# How a nanobody meets a helical face of a helix-turn-helix protein

A single phenylalanine stands out on the surface discussed here: a broad, greasy aromatic ring among mostly polar neighbours on a set of helices. The target is a helix-turn-helix conjugative transposon-like domain-containing protein from Companilactobacillus, and the binder is a nanobody, a single antibody domain that makes contact mainly through three loops, CDR1, CDR2 and CDR3.

Target sequence: MNIKKDLFKAIKANDEDKILSCMQPLIFKAIKNKPINDQQDYYQELAIEIIKTSRRCPFYSGHKFESFLEKNNLLI
Starting nanobody sequence: QVQLVESGGGLVQAGGSLRLSCAASGSISSSSSVGWYRQAPGKQRELVAAIFGYDDINYADSVKGRFTLSRDNAKNTVYLQMNSLKPEDTAVYYCNVTRVRSYWGQGTQVTVSS

Folding the sequences together gives this model.
């Protein structure tokens, strides 16, 4: 499965559930090494930022969304 | 908007079992984290068991092998099966569903007598 293609298709469709579903494995990978009692807050923070970023920069250039992923260790 | 209602708490002797249920008022997205947390008097709320959106369930070390988290998506319900209960498990247990918003239930008291 090409997660990048599925993610950008979901962003284009403005499908928040699909956007987050595509990103869930990467979100979990990013939070897995955080203290277990803090992981819920980190999950929520990343979910919020993924949706906010997808609305502001809907892969139209791809650069800003990819920079966000890099900053948060969510690289595919 | 999701409302969560916990049930199944109560008083039980050490070594006993309880099954907690958390009924959601609306559909729980598959992209949501779901889980159970607990808080004993004078202590910080701690994770008991949660699914953070991938297939793995995270359990606190203190409950591994004794507690089992499950969900029934058709019923929008999350369960916590608690076996081999110990006095140290005494706490208020909270159900949580988190995505971009976080929803908590009111909590259900679990008391384990020695």
């Amino acid at each position: 499965m090409n997660i990048k293609k599925d993610l950008f298709k979901a962003i284009k469709a403005n499908d928040e559930d699909k956007i987050l579903s595509c990103m869930q494995p990467l979100i979990f990978k990013a939070i897995k090494n955080k203290p277990i009692n803090d992981q819920q807050d980190y999950y929520q923070e990343l979910a919020i930022e993924i949706i906010k970023t997808s609305r502001r920069c809907p892969f139209y250039s791809g650069h800003k969304f990819e920079s966000f992923l890099e900053k948060n260790n969510l690289l595919i | 908007q999701v409302q969560l209602v916990e049930s199944g708490g109560g008083l039980v002797q050490a070594g006993g079992s309880l099954r907690l249920s958390c009924a959601a008022s609306g559909s729980i997205s598959s992209s949501s984290s779901v889980g159970w947390y607990r808080q004993a008097p004078g202590k910080q709320r701690e994770l008991v068991a949660a699914i953070f959106g991938y297939d793995d369930i995270n359990y606190a070390d203190s409950v591994k092998g004794r507690f089992t988290l499950s969900r029934d998506n058709a019923k929008n319900t999350v369960y916590l099966q608690m076996n081999s209960l110990k006095p140290e498990d005494t706490a208020v247990y909270y159900c949580n569903v988190t995505r971009v918003r976080s929803y908590w239930g009111q909590g259900t008291q679990v008391t384990v007598s020695s």

Residues are numbered sequentially along each chain, not by an antibody scheme. The phenylalanine is the target's Phe28. In the starting model, the binder's Phe52 and Asp56, both in CDR2, lie against it, and Phe52 also reaches the target's Ile31, Gln39, Gln40 and Tyr43. At one edge of the site, the target's acidic Glu16 and Asp17 face Arg99 of the binder's CDR3. At the other, the target's glutamines Gln39, Gln40 and Gln44 offer hydrogen bonds to several binder side chains.

Structures and outcomes alike are computed, not measured: each change in binding reflects how a structure prediction model scores that variant's interface. Whether any of these designs really binds is unknown. Each step below changes the parent sequence, meaning the best design so far.

1. What happens if CDR1 takes S31R while CDR2 takes F52L? The pair is predicted to destabilize the complex strongly, so the parent sequence stays as it was. In the parent, Ser31 touches the target's Leu20 and its backbone hydrogen-bonds to Gln24 and Tyr43, while Phe52 covers Phe28 and its neighbours. The model settles on no reliable placement for the variant, so its new contacts can't be read. Losing an aromatic ring from the greasy patch may contribute, but the two mutations are not separated.

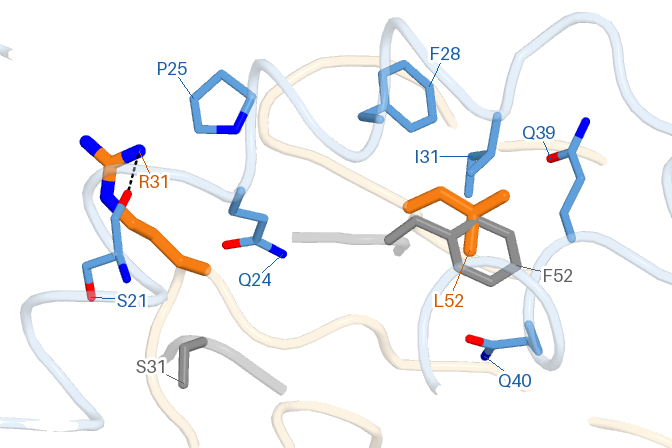
Close-up of S31R and F52L near target residues Gln24, Phe28, Ile31, Gln39 and Gln40, with the old side chains gray, the new ones orange and the target blue. The close-ups each come from a single predicted structure, whose polar contacts are dashed; the text counts only contacts that most of the models share.

2. How does the complex respond to S30N in CDR1 together with R99F in CDR3? Predicted affinity falls, and neither mutation is kept. Arg99 forms salt bridges with the target's Glu16 and Asp17 and lies along Leu20, while the backbone of Ser30 hydrogen-bonds to Gln24. Phenylalanine can't pair with acids, which may matter here. The variant's pose is uncertain, though, and the fall can't be assigned to either mutation.

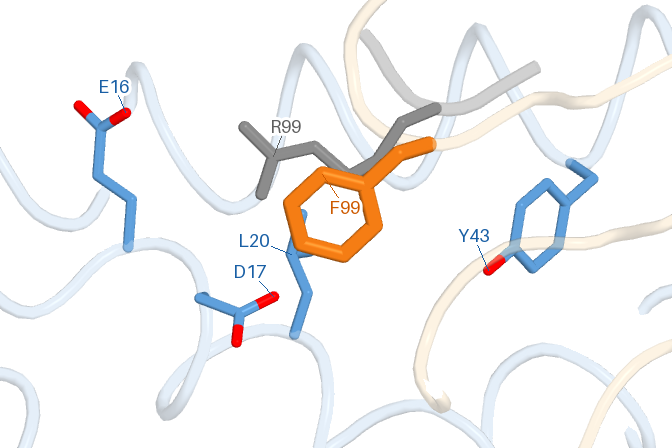
Close-up of R99F beside target residues Glu16, Asp17, Leu20 and Tyr43.

3. What does D56M do, alone, in CDR2? It is predicted to stabilize the complex, and Met56 joins the parent sequence. Asp56 touches only Phe28, whereas Met56 also reaches the target's Ile31 and Lys32. A likely reason is that a nonpolar side chain suits this greasy patch better than a charged one. Around Gln40 the contacts reshuffle: Ser33 and Tyr37 gain hydrogen bonds to it, while Thr98 and Trp104 let go.

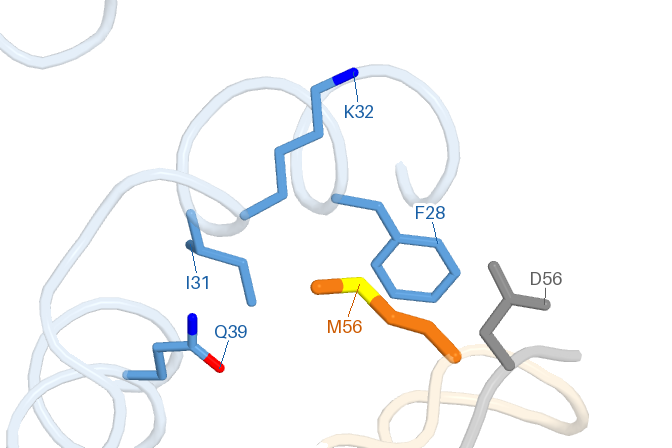
Close-up of D56M near target residues Phe28, Ile31, Lys32 and Gln39.

4. Can S33I in CDR1 and N96L in CDR3 go in together? Predicted affinity hardly moves, and the parent sequence is retained. The side chain of Ser33 gives up its hydrogen bond to the target's Gln40, but Ile33 gains contact with Phe28 and keeps Tyr43. Leu96 loses the asparagine's side-chain bond to Gln40, yet lies against that residue and bonds to it through its backbone. Added nonpolar contact may roughly offset the lost polar contact.

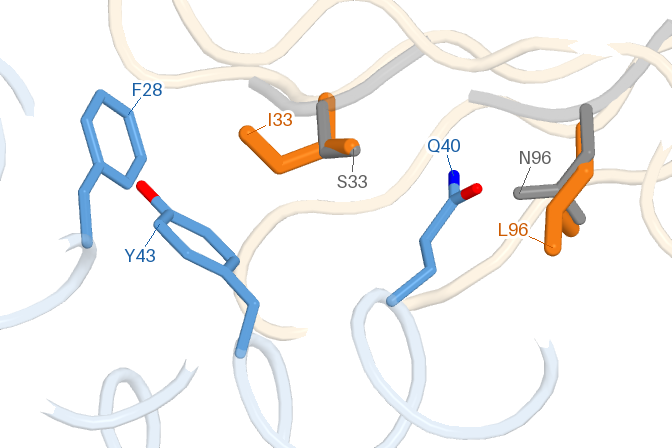
Close-up of S33I and N96L around target residues Phe28, Gln40 and Tyr43.

5. Suppose CDR1 takes S31Y and CDR2 takes F52W, both larger aromatics: what follows? The pair is predicted to destabilize the complex strongly, and the parent sequence is unchanged. Ser31 had hydrogen-bonded to the target's Asp17 and rested on Leu20, while Phe52 spanned Phe28, Ile31, Gln39, Gln40 and Tyr43. With no dependable pose for the variant, the cause stays open. The extra bulk may simply not fit, at one position or both.

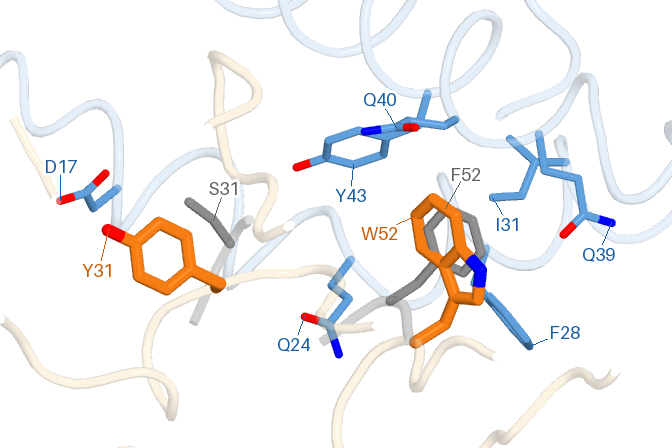
Close-up of S31Y and F52W near target residues Asp17, Phe28, Ile31, Gln40 and Tyr43.

6. Does the identity of the nonpolar residue matter in M56L, again in CDR2? Predicted affinity stays about level, so Met56 remains in the parent sequence. Leu56 still covers the target's Phe28 but gives up Ile31 and Lys32. Both side chains are nonpolar and of similar size, which may be why the exchange costs so little.

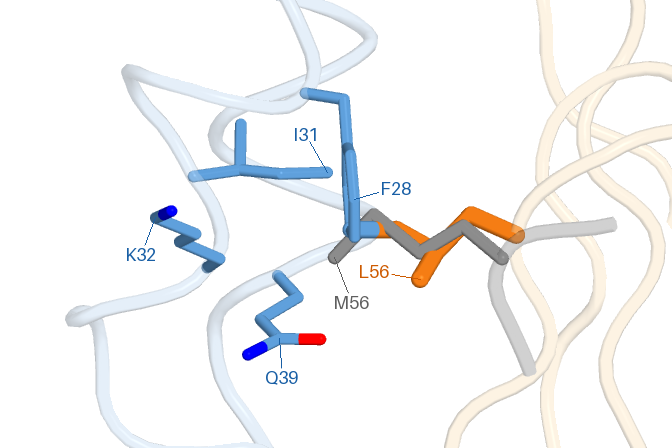
Close-up of M56L near target residues Phe28, Ile31, Lys32 and Gln39.

7. What if M56L is joined by G53R, its neighbour in CDR2? Predicted affinity drops sharply, and neither mutation is carried forward. Gly53 makes only light contact with the target's Gln24 and Phe28; Arg53 lies against Gln24 and Pro25. Meanwhile Ser31 loses its hydrogen bond to Asp17, and Ser33 and Tyr37 lose bonds to Gln40. Since M56L alone changes little, G53R appears to bring the damage, perhaps because a long charged side chain finds no acidic partner there.

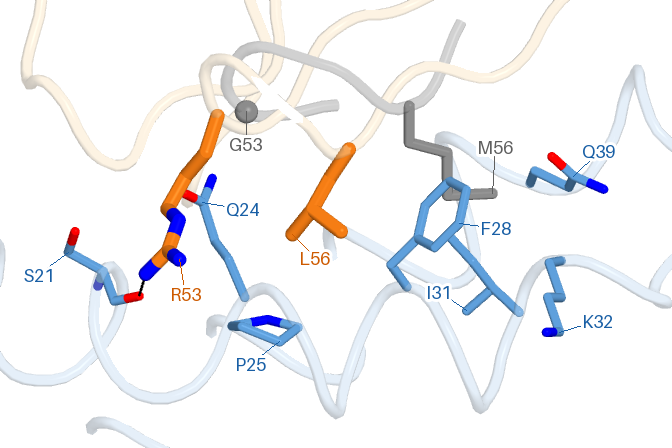
Close-up of G53R and M56L near target residues Gln24, Pro25, Phe28 and Ile31.

8. How do S33A and V34M, adjacent in CDR1, fare together? They are predicted to destabilize the complex, and the parent sequence stands. Ala33 still meets the target's Tyr43 but loses the hydrogen bonds Ser33 made to Gln40, one of them through its side chain. Position 34 has little contact before or after. The lost polar group at 33 is a plausible reason, although the pair doesn't isolate it.

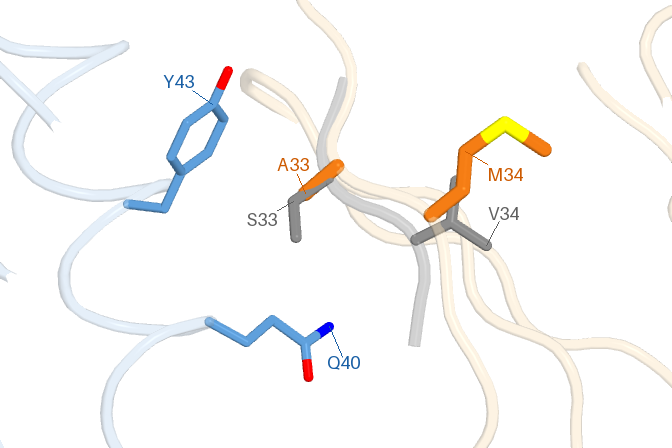
Close-up of S33A and V34M beside target residues Gln40 and Tyr43.

9. What comes of pairing G53R in CDR2 with R99D in CDR3? Predicted affinity falls steeply, leaving the parent sequence in place. Arg99 had bridged to the target's Glu16 and Asp17; aspartate reverses that charge beside two acids, so repulsion is a reasonable inference. The variant has no trustworthy pose, and this step alone can't divide the loss between the two mutations.

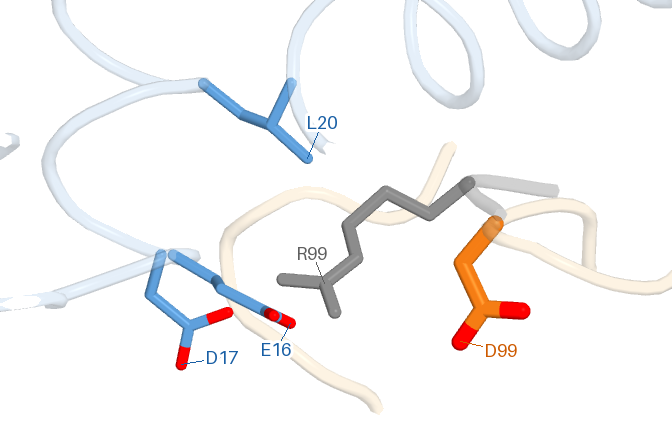
Close-up of R99D beside target residues Glu16, Asp17 and Leu20.

10. And S33I by itself, without a change at position 96? It is predicted to destabilize the complex, so Ser33 stays. Ile33 keeps contact with the target's Tyr43 but loses both hydrogen bonds to Gln40, and Phe52 loses its contacts with Gln39 and Gln40. A greasy side chain may be a poor replacement for serine beside a glutamine. With N96L present, the same mutation left the prediction level, so the partner seems to compensate.

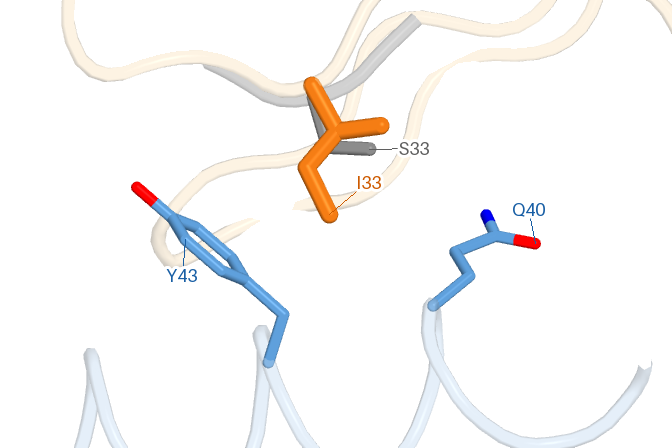
Close-up of S33I beside target residues Gln40 and Tyr43.

11. What does R99D do when it is the only mutation? The complex is predicted to be strongly destabilized, and Arg99 is kept. The salt bridges to the target's Glu16 and Asp17 disappear, as does the contact with Leu20, and a negative charge now sits near Asp17. Charge repulsion is the likely explanation. Ser31 also loses its hydrogen bond to Asp17.

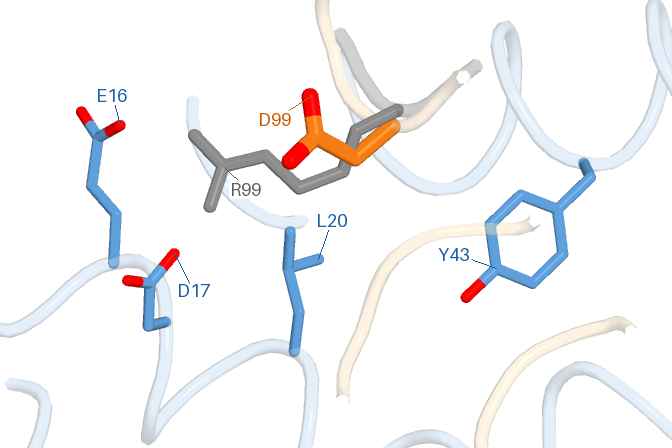
Close-up of R99D near target residues Glu16, Asp17, Leu20 and Tyr43.

12. Where do S33A in CDR1 and G53R in CDR2 lead as a pair? Predicted affinity falls a long way, and both are set aside. Ala33 loses the hydrogen bonds to the target's Gln40, while Arg53 only grazes Ser21 and Gln24. Phe52 also loses contact with Gln39 and Gln40. An arginine that gains so little contact may be poorly placed, but the two mutations share the result.

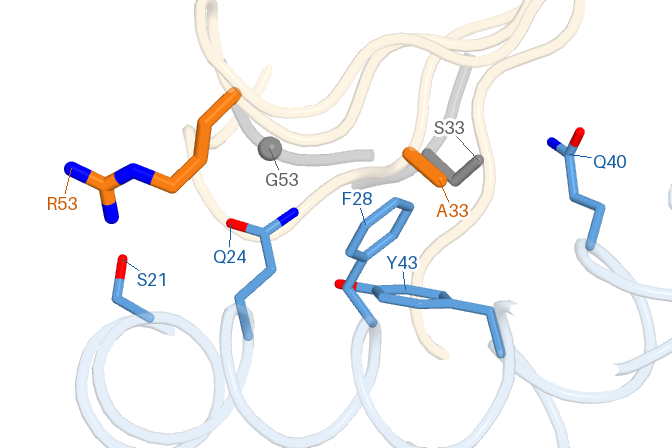
Close-up of S33A and G53R near target residues Ser21, Gln24, Gln40 and Tyr43.

13. Can S30G in CDR1 and D55S in CDR2 be made together? Predicted affinity is essentially unchanged, and the parent sequence continues as before. Ser30 gives up hydrogen bonds to the target's Ser21 and Gln24, and Ser33 loses its bonds to Gln40. In exchange, the backbones of Ser31 and Tyr54 bond to Asp17 and Gln24. Position 55 contributes little either way. The gains and losses may simply balance.

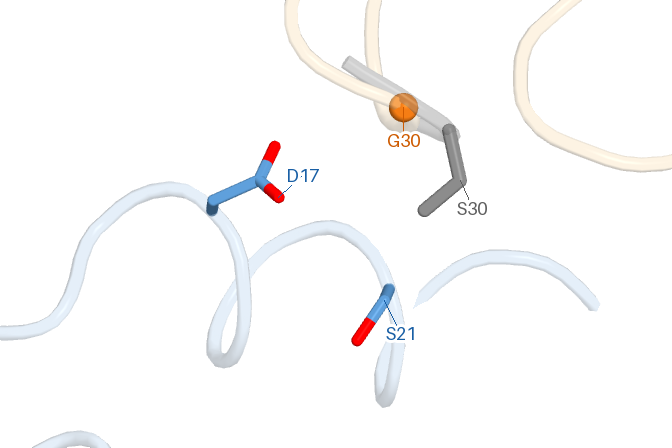
Close-up of S30G beside target residues Asp17 and Ser21.

14. What if N58Q in CDR2 is combined with S102T in CDR3? The pair is predicted to stabilize the complex, and both mutations enter the parent sequence. Gln58 keeps the hydrogen bond to the target's Gln39 and the contact with Ile36, and adds contact with Phe28. Thr102 gains a hydrogen bond to Gln44. Glutamine is longer than asparagine but equally polar, which may let it reach further without losing its bond. How much each mutation contributes is unknown.

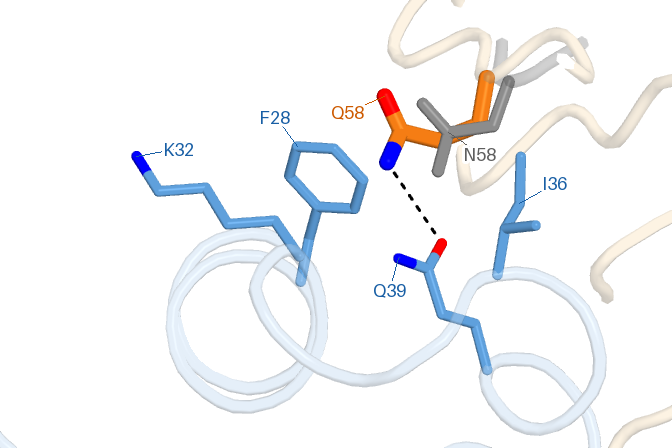
Close-up of N58Q near target residues Phe28, Lys32, Ile36 and Gln39.

15. How does CDR2 tolerate F52T alongside M56F, which moves the aromatic ring from one position to the other? Predicted affinity falls heavily, and neither is adopted. Thr52 still touches the target's Phe28 and Tyr43 but loses Ile31, Gln39 and Gln40; Phe56 meets Phe28, as Met56 did. The smaller, more polar threonine probably covers the patch less well, though a cost from M56F can't be excluded.

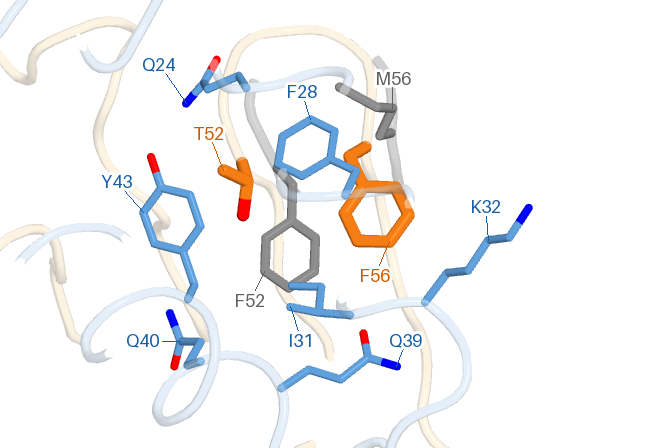
Close-up of F52T and M56F near target residues Phe28, Ile31, Gln39, Gln40 and Tyr43.

16. What is the effect of M56T in CDR2 with N96D in CDR3? The complex is predicted to be strongly destabilized, and the parent sequence is kept. Thr56 still touches the target's Phe28, and Asp96 still hydrogen-bonds to Gln40; the one listed loss is Gln58's bond to Gln39. These contacts hardly account for so large a drop, and the pair leaves its source unresolved.

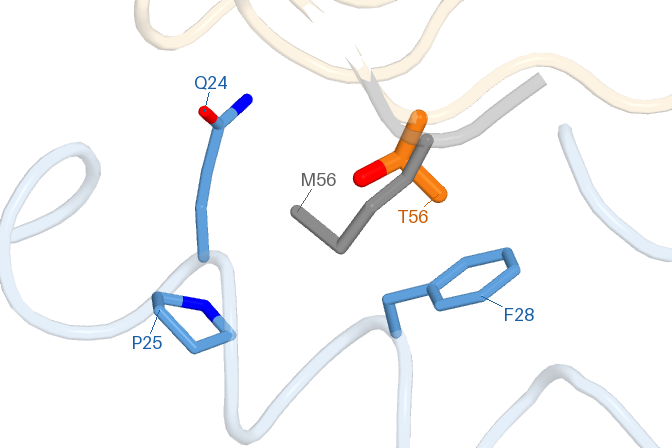
Close-up of M56T near target residues Gln24, Pro25 and Phe28.

17. Is a neutral residue acceptable in R99N, in CDR3? Predicted affinity stays about where it was, so Arg99 remains. Asn99 loses the salt bridge to the target's Asp17 but keeps its contact with Leu20. Unlike aspartate, asparagine brings no negative charge to the acidic edge, which may be why it is tolerated.

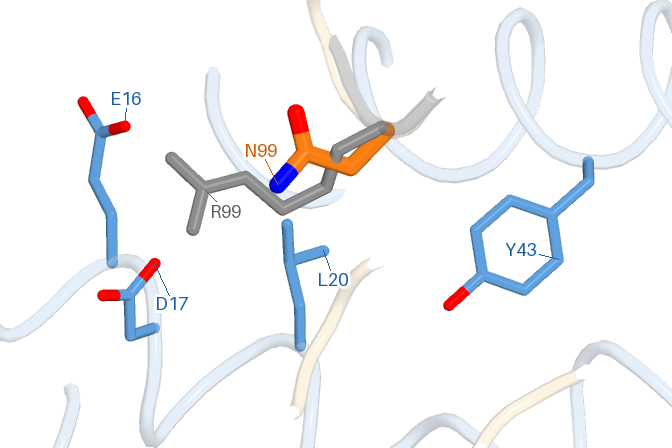
Close-up of R99N near target residues Glu16, Asp17, Leu20 and Tyr43.

18. What do Y54P in CDR2 and T98V in CDR3 do together? They are predicted to stabilize the complex, and both join the parent sequence. Tyr54 had no lasting contact, and Pro54 only grazes the target's Gln24. Val98 rests on both Gln40 and Gln44, where Thr98 met only Gln40. The nonpolar valine may cover these side chains more fully, but the pair doesn't show which mutation matters more.

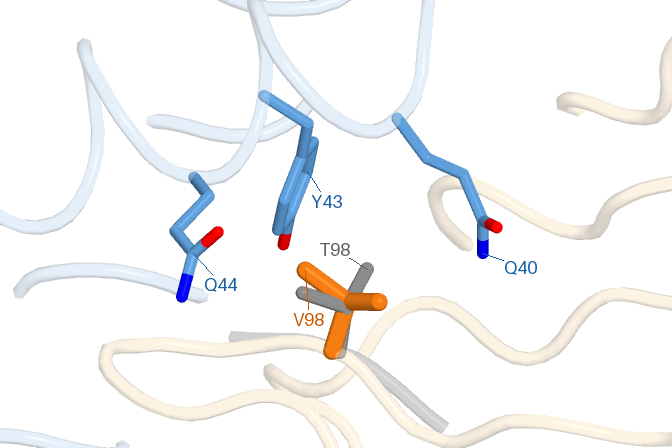
Close-up of T98V near target residues Gln40, Tyr43 and Gln44.

This last parent sequence is the best design overall. It carries D56M, N58Q, S102T, Y54P and T98V, and its predicted affinity is far above that of the starting nanobody.

Final nanobody sequence: QVQLVESGGGLVQAGGSLRLSCAASGSISSSSSVGWYRQAPGKQRELVAAIFGPDMIQYADSVKGRFTLSRDNAKNTVYLQMNSLKPEDTAVYYCNVVRVRTYWGQGTQVTVSS

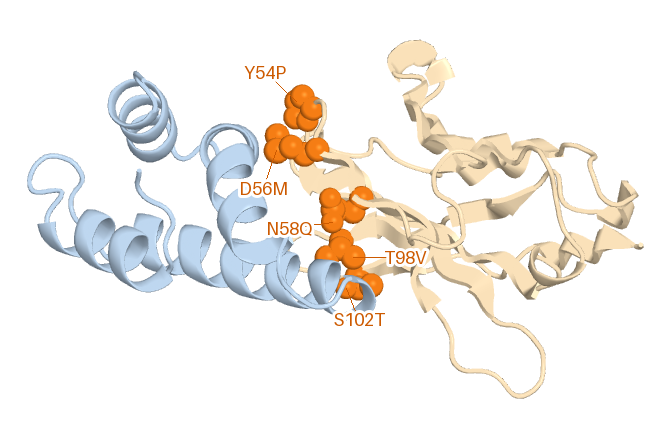
The whole final complex, with the target pale blue, the binder pale orange and the side chains that differ from the start shown as orange spheres.

What does this target want from a binder? The predictions favor a greasy centre in CDR2. Phe52 spans Phe28, Ile31, Gln39, Gln40 and Tyr43, and leucine, tryptophan and threonine there all came with large predicted losses, though always beside another mutation. Position 56 favors a nonpolar side chain: methionine improves on aspartate, and leucine does about as well. Between them, Gly53 is best left alone, since arginine appeared only in variants that fell sharply.

Around that centre, the glutamines reward polar partners. Ser33 is worth keeping for its bond to Gln40; isoleucine alone costs predicted affinity, although leucine at 96 seems to offset it. Glutamine at 58 and threonine at 102 are favored as a pair, as are proline at 54 and valine at 98, so their separate values remain open.

At the acidic edge formed by Glu16 and Asp17, the clearest warning is against negative charge at position 99. Arginine suits it and asparagine holds level, so avoiding repulsion seems to matter more than having the salt bridge. Nearby, replacing Ser31 with arginine or tyrosine coincided with large predicted losses, but Phe52 changed each time, so that position is still untested on its own.